Edits to an antibody Fv against an RNA-binding S4 domain-containing protein

The target was an RNA-binding S4 domain-containing protein from Actinomycetaceae, possibly a single domain of it.

Target sequence: MDLPEIEVSLPIKLGQFVKLASLAESGAQARELIQDGCIKVNGEEETRRGYQLSAGDVVELDVPGTRLAVRVAAL

Starting Fv, numbered sequentially along each chain: VH: QVQLQESGGDLVKPGGSLRLSCAASGFDLEKQDMNWVRQAPGKGLEWLSSIEAHVGDTNYADSVKGRFTISRDNAKNSLYLQMNSLRAEDTAVYYCARDNPGSDSIFVLEYWGQGTLVTVSS VL: QSALTQPPSASGSPGQSVTISCTGTSSDIGGDNYVSWYQQHPGKAPKLMIYEVSKRPSGVPDRFSGSKSGNTASLTVSGLQAEDEADYFCSSEADSDALVFGGGTKLTVL

All structures and outcomes were computed, and none was measured by experiment.

The first candidate combined heavy A53R + heavy G102S + light D97L. Heavy A53 (CDR-H2) had grazed target Q16, heavy G102 (CDR-H3) had grazed target Q52, and light D97 (CDR-L3) had lain loosely against target G27, A28, R31 and R49. The candidate underperformed the starting design in silico and could not be placed reliably. Adding an arginine and removing a carboxylate may have suited this basic surface poorly, but the edits could not be separated.

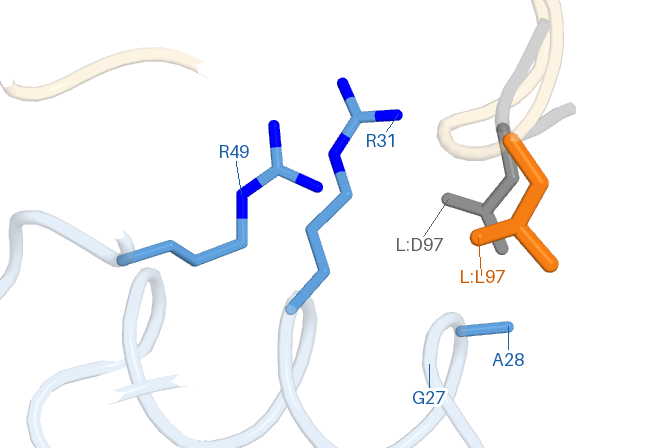
Light D97L, laid onto the starting pose, is shown with target G27, A28, R31 and R49 (old side chain gray, new one orange, target residues blue). In every panel, a dashed line is a polar contact in that particular model; the text goes by what most predictions agree on, which may be fewer bonds.

The next candidate carried heavy D57N + G102R + S105P. D57 (CDR-H2) had formed a salt bridge with target K19, G102 had brushed target Q52, and the backbone of S105 (CDR-H3) had hydrogen-bonded to target K13. Predicted affinity decreased, and the binding mode was uncertain. The shift toward positive charge was one possible cause, and proline's restriction of the loop backbone was another.

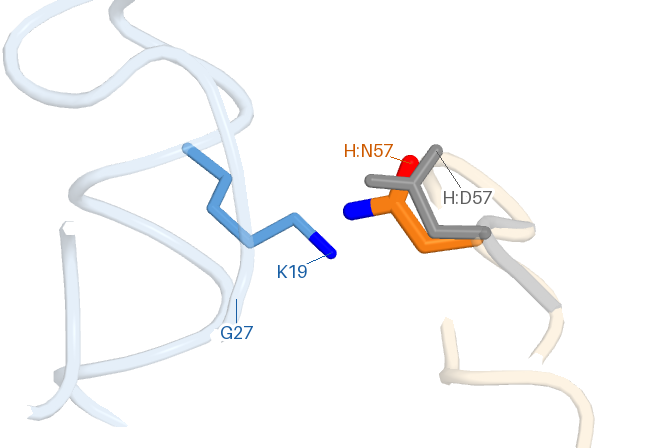
Heavy D57N, laid onto the starting pose, is shown with target K19 and G27.

Heavy A53S + heavy S103L + light A94E altered peripheral positions. Heavy A53 had only skimmed target Q16, heavy S103 (CDR-H3) target K13, G50 and Q52, and light A94 (CDR-L3) target R31. Predicted binding was about the same, and the starting design remained the incumbent. Heavy S53 and L103 stayed marginal, and light E94 found no stable partner, suggesting that an added acid offered little unless it reached a target base.

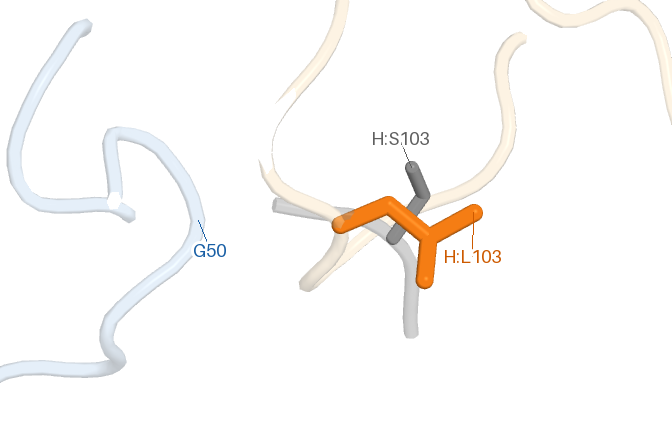
Heavy S103L is shown with target G50, with the old binder laid onto the new pose.

In heavy D33K + heavy A53P + light N33F, the replaced heavy D33 (CDR-H1) had hydrogen-bonded to target Q16, with heavy A53 lying nearby. Light N33 (CDR-L1) had hydrogen-bonded to target R31. This candidate was a much poorer predicted binder, with no dependable pose. Lysine reversed a charge and phenylalanine lacked the amide's hydrogen-bonding groups, so either could have contributed, as could the proline.

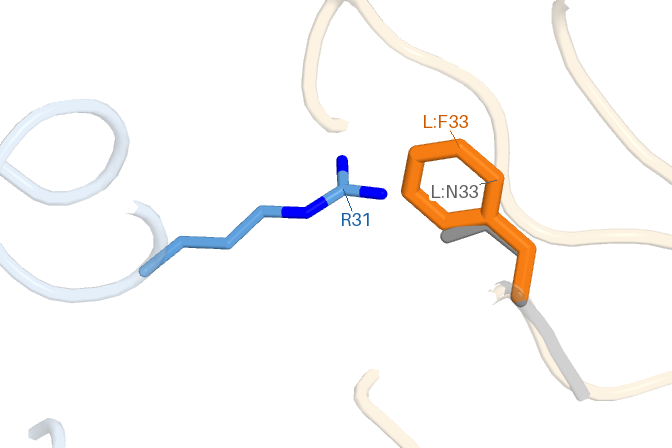
Light N33F, laid onto the starting pose, is shown with target R31.

Light D95Q changed a CDR-L3 aspartate that had held target R31 through a salt bridge and a backbone hydrogen bond. Predicted affinity was essentially unchanged, and the edit was not kept. Light Q95 made only glancing contact with R31. The salt bridge therefore appeared dispensable in this background, perhaps because exposed ion pairs compete with water.

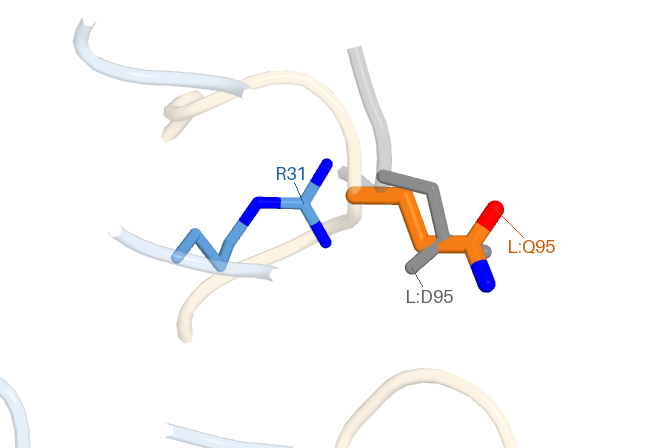
Light D95Q is shown with target R31.

Heavy D99G + heavy P101F + light E93L followed. In CDR-H3, D99 had paired with target K13 and the backbone of P101 had hydrogen-bonded to target Q52, while light E93 (CDR-L3) had paired with target R49. Predicted binding was weaker, and no reliable complex emerged. The loss of acids facing target bases was a plausible cause, although the glycine and phenylalanine could also have reshaped CDR-H3.

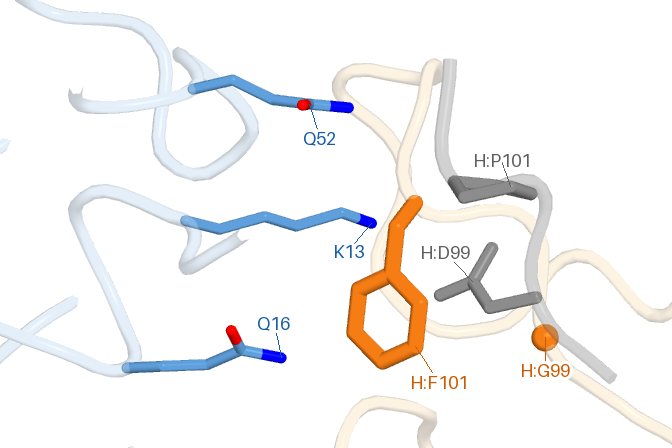
Heavy P101F and D99G are shown with target K13, Q16 and Q52.

Heavy K31Y replaced a CDR-H1 lysine that had rested on target L10 and hydrogen-bonded to its backbone. The candidate outperformed the incumbent in silico and took its place. Heavy Y31 lay against target S9 and hydrogen-bonded to it. Elsewhere, heavy E52 gained packing on target Q16, heavy H54 reached target L20, and heavy D104 bonded to the backbone of target Q52, while heavy I106 eased off target R49. Tyrosine probably helped by offering a ring and a hydroxyl to the S9 loop while removing a positive charge.

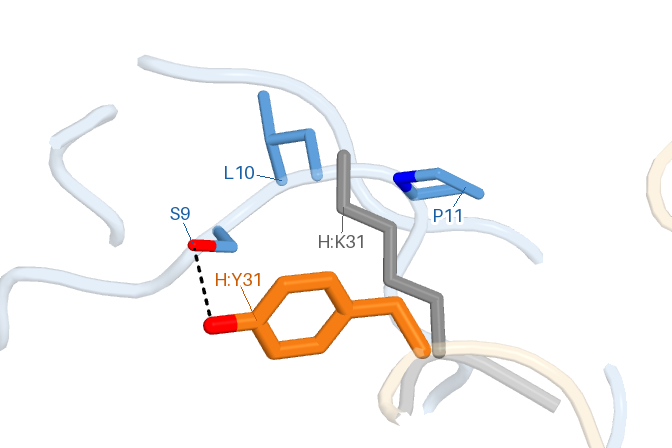
Heavy K31Y is shown with target S9, L10 and P11.

Light D97M was then tested alone. In the new incumbent's model, light D97 had formed salt bridges with target R31 and R49. Predicted affinity decreased. Methionine settled against target G27 instead, and packing was lost between heavy E52 and target Q16, heavy H54 and target L20, and light Y34 and target R48. In this setting, the new nonpolar contact apparently did not compensate for losing the hold on the arginines.

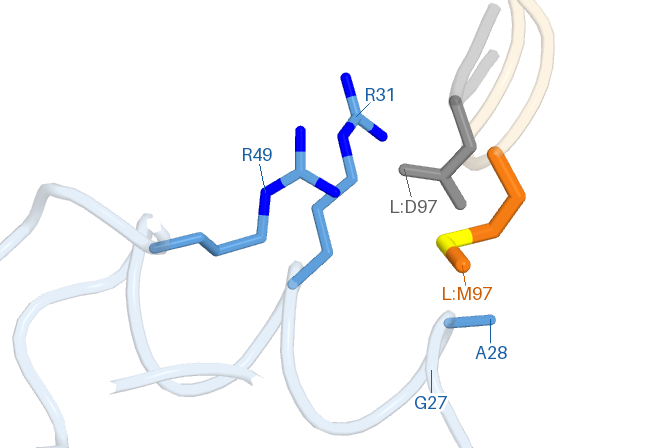
Light D97M is shown with target G27, A28, R31 and R49.

Heavy E52D shortened a CDR-H2 acid that had leaned on target Q16 and paired with target K19. The result was a poorer predicted binder. Aspartate kept the K19 salt bridge but no longer packed against Q16, and heavy D104 lost its bond to the backbone of target Q52. Because the charge was preserved, glutamate's extra reach seemed to matter here.

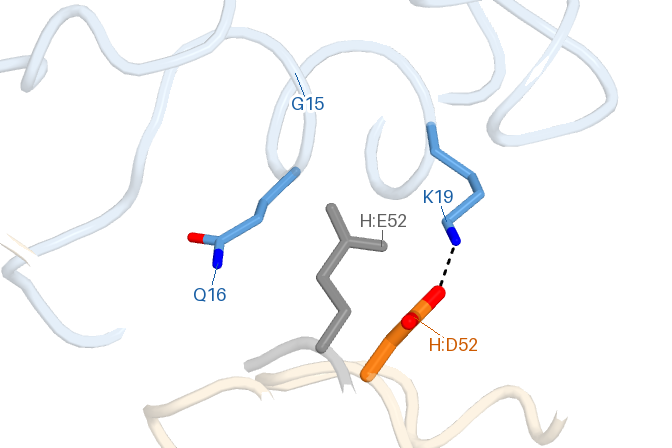
Heavy E52D is shown with target G15, Q16 and K19.

Another candidate combined heavy D99R + heavy P101A + light E93Q. Heavy D99 had been only loosely in touch with target K13 in the incumbent, the heavy P101 backbone had bonded to target Q52, and light E93 had paired with target R49. It underperformed by a wide margin in silico and could not be positioned with confidence. The decline exceeded that of the earlier candidate at these positions, possibly because arginine brought a like charge near K13, although the other edits and the background also differed.

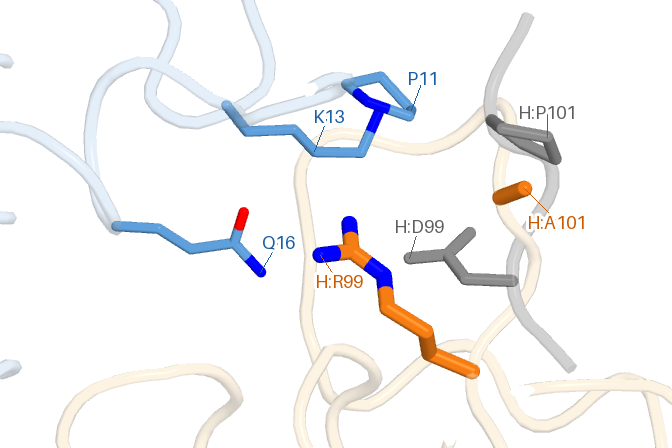
Heavy P101A and D99R are shown with target P11, K13 and Q16.

Heavy E52K + D57E + S105K changed both acids that had paired with target K19, including the one resting on target Q16, and the serine whose backbone had bonded to target K13. Predicted binding was far weaker, and the pose was unresolved. Repulsion between the introduced lysines and those of the target was a likely explanation. The effect of lengthening heavy D57 remained unknown.

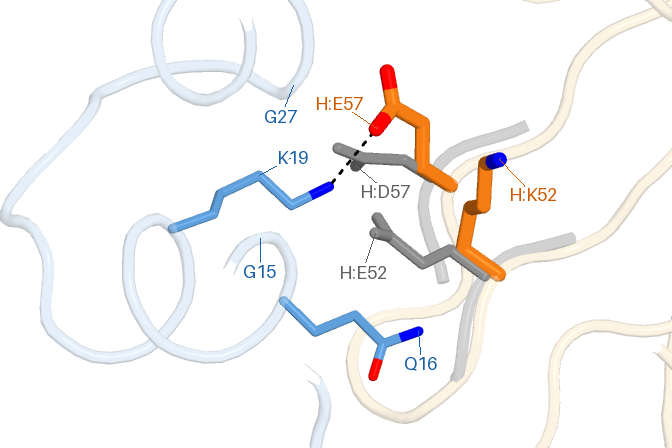
Heavy D57E and E52K are shown with target G15, Q16, K19 and G27.

Heavy D104N + heavy I106V + light D97M came next. In CDR-H3, D104 had paired with target R48, packed against Y51 and bonded to the Q52 backbone, while I106 had skimmed target K13, R49 and G50. Light D97 had bridged target R31 and R49. Predicted affinity increased, and this candidate became the incumbent.

Heavy N104 retained the Y51 and Q52 contacts without the salt bridge, heavy V106 packed against R49, and light M97 lay along R31 and R49. Heavy E52 left target Q16 and K19 to pair with R49, heavy D33 paired with target K13, and heavy V55 met K19. Since light D97M alone had been unfavorable, the heavy edits either outweighed it or changed its surroundings. Possibly the smaller valine let methionine lie along the arginine side chains while heavy E52 supplied a countercharge.

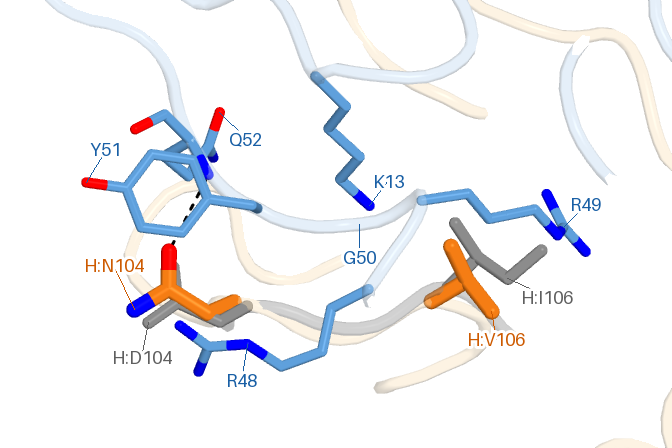
Heavy D104N and I106V are shown with target K13, R48, R49, G50, Y51 and Q52.

In heavy D33G + heavy S103Q + light D95W, the outgoing heavy D33 had engaged target K13 and Q16, heavy S103 had brushed target G50 and Q52, and light D95 had paired with target R31. Predicted affinity decreased sharply, and no trustworthy pose was obtained. Given the earlier tolerance at heavy 103 and light 95, the loss of heavy D33 was a reasonable suspect, though tryptophan's bulk could also have interfered.

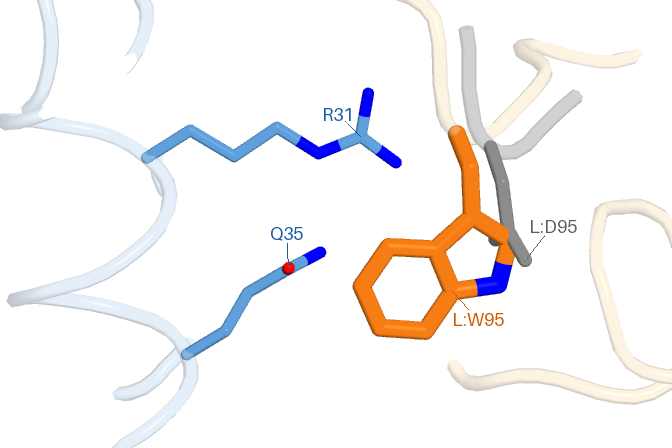
Light D95W is shown with target R31 and Q35.

Heavy D99E + heavy S103P + light D95E lengthened the acids that had paired with target K13 and R31, respectively, and replaced the serine bordering target G50 and Q52. The candidate underperformed in silico. Heavy E99 kept its salt bridge and heavy P103 remained peripheral, but light E95 only grazed R31. Heavy N104 exchanged its bond to the Q52 backbone for a backbone bond to G50 and packing on target R48. Proline may have shifted the loop, but the contacts did not single out a cause.

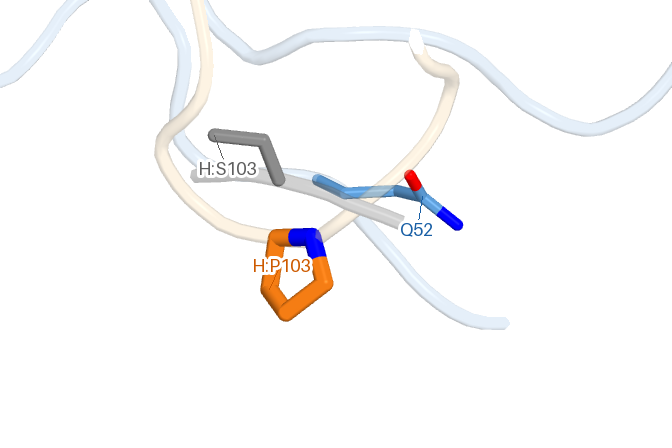
Heavy S103P is shown with target Q52.

Heavy A53G + V55T + G102H altered an alanine that had grazed target Q16, a CDR-H2 valine that had rested on target K19, and a glycine that had grazed target Q52. This candidate was a much better predicted binder and became the incumbent. Heavy T55 packed against target Q16, K19 and L20, heavy H102 reached target P11, and heavy G53 stayed marginal. Heavy E52 and H54 also packed on Q16, which now hydrogen-bonded to the backbones of H54 and T55.

The gain came despite the loss of the salt bridges from heavy D33 and D99 to target K13 and the bond from heavy P101 to target Q52. A closer fit of CDR-H2 against the Q16 helix, together with a ring against P11, probably outweighed these losses, although no edit could be credited alone.

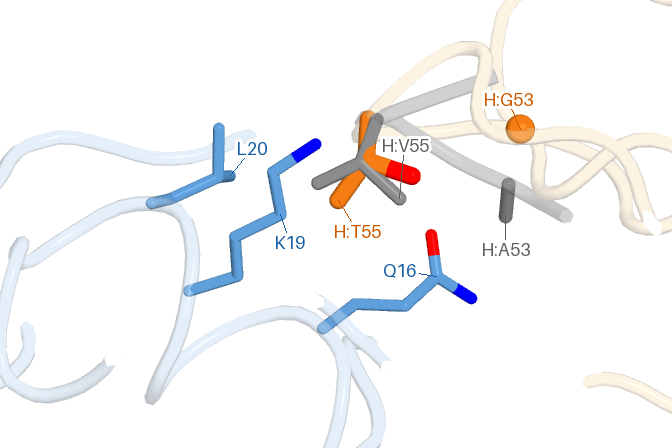
Heavy V55T and A53G are shown with target Q16, K19 and L20.

Heavy D57S + H102K + N104R replaced the aspartate that had packed and paired with target K19, the histidine on target P11, and the asparagine bonded to the backbone of target Q52. Predicted binding was much weaker, with no credible placement on the target. The candidate lost an acid and gained two bases, so electrostatic mismatch was again plausible, along with disruption of those contacts.

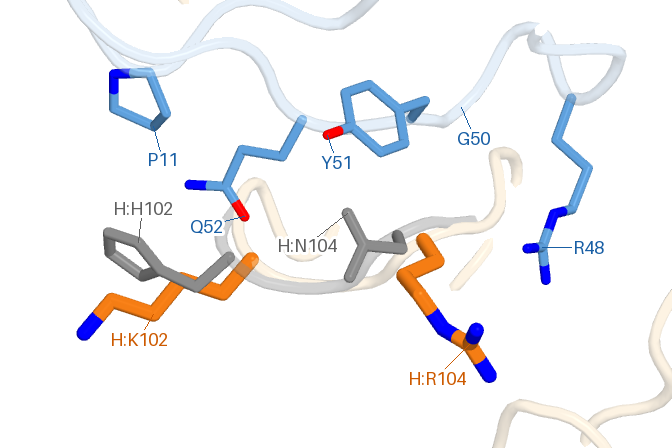
Heavy N104R and H102K are shown with target P11, R48, G50, Y51 and Q52.

The best design overall carried heavy K31Y + A53G + V55T + G102H + D104N + I106V and light D97M. It far outperformed the starting design in silico, and its interface was modelled with confidence.

Final Fv: VH: QVQLQESGGDLVKPGGSLRLSCAASGFDLEYQDMNWVRQAPGKGLEWLSSIEGHTGDTNYADSVKGRFTISRDNAKNSLYLQMNSLRAEDTAVYYCARDNPHSNSVFVLEYWGQGTLVTVSS VL: QSALTQPPSASGSPGQSVTISCTGTSSDIGGDNYVSWYQQHPGKAPKLMIYEVSKRPSGVPDRFSGSKSGNTASLTVSGLQAEDEADYFCSSEADSMALVFGGGTKLTVL

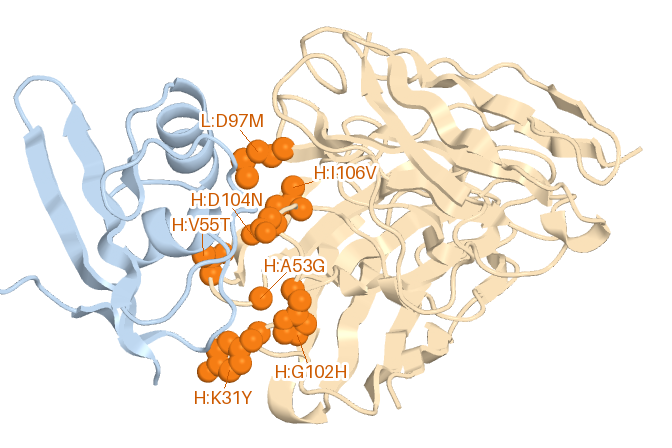
The final complex is shown with the target in pale blue, the binder in pale orange and the side chains that differ from the start as orange spheres.

The predictions favored close packing and hydrogen bonding supported by acidic residues. At the target's S9 to I12 loop, they favored rings at heavy Y31, H54 and H102. The helix bearing Q16, K19 and L20 suited compact heavy G53 and T55, flanked by acids at heavy D33, E52 and D57, with glutamate preferred to aspartate at 52. CDR-H3 held target K13, G50 and Q52 largely through hydrogen bonds involving backbone atoms, and neutral heavy N104 sufficed at Q52. Target R31 and R49 were met by light E93 and D95, heavy E52, and nonpolar heavy V106 and light M97, the methionine being favored only in combination. Light D32 and Y34 added hydrogen bonds to target T47 and R48.

The predictions argued against adding lysine or arginine, since every candidate that did so underperformed, and against introducing proline into CDR-H2 or CDR-H3, although both lessons came from combined edits. Removing heavy D33, heavy D57 or light E93 likewise occurred only in unfavorable combinations. Individual salt bridges could nevertheless be given up, particularly when packing and hydrogen bonding improved around them.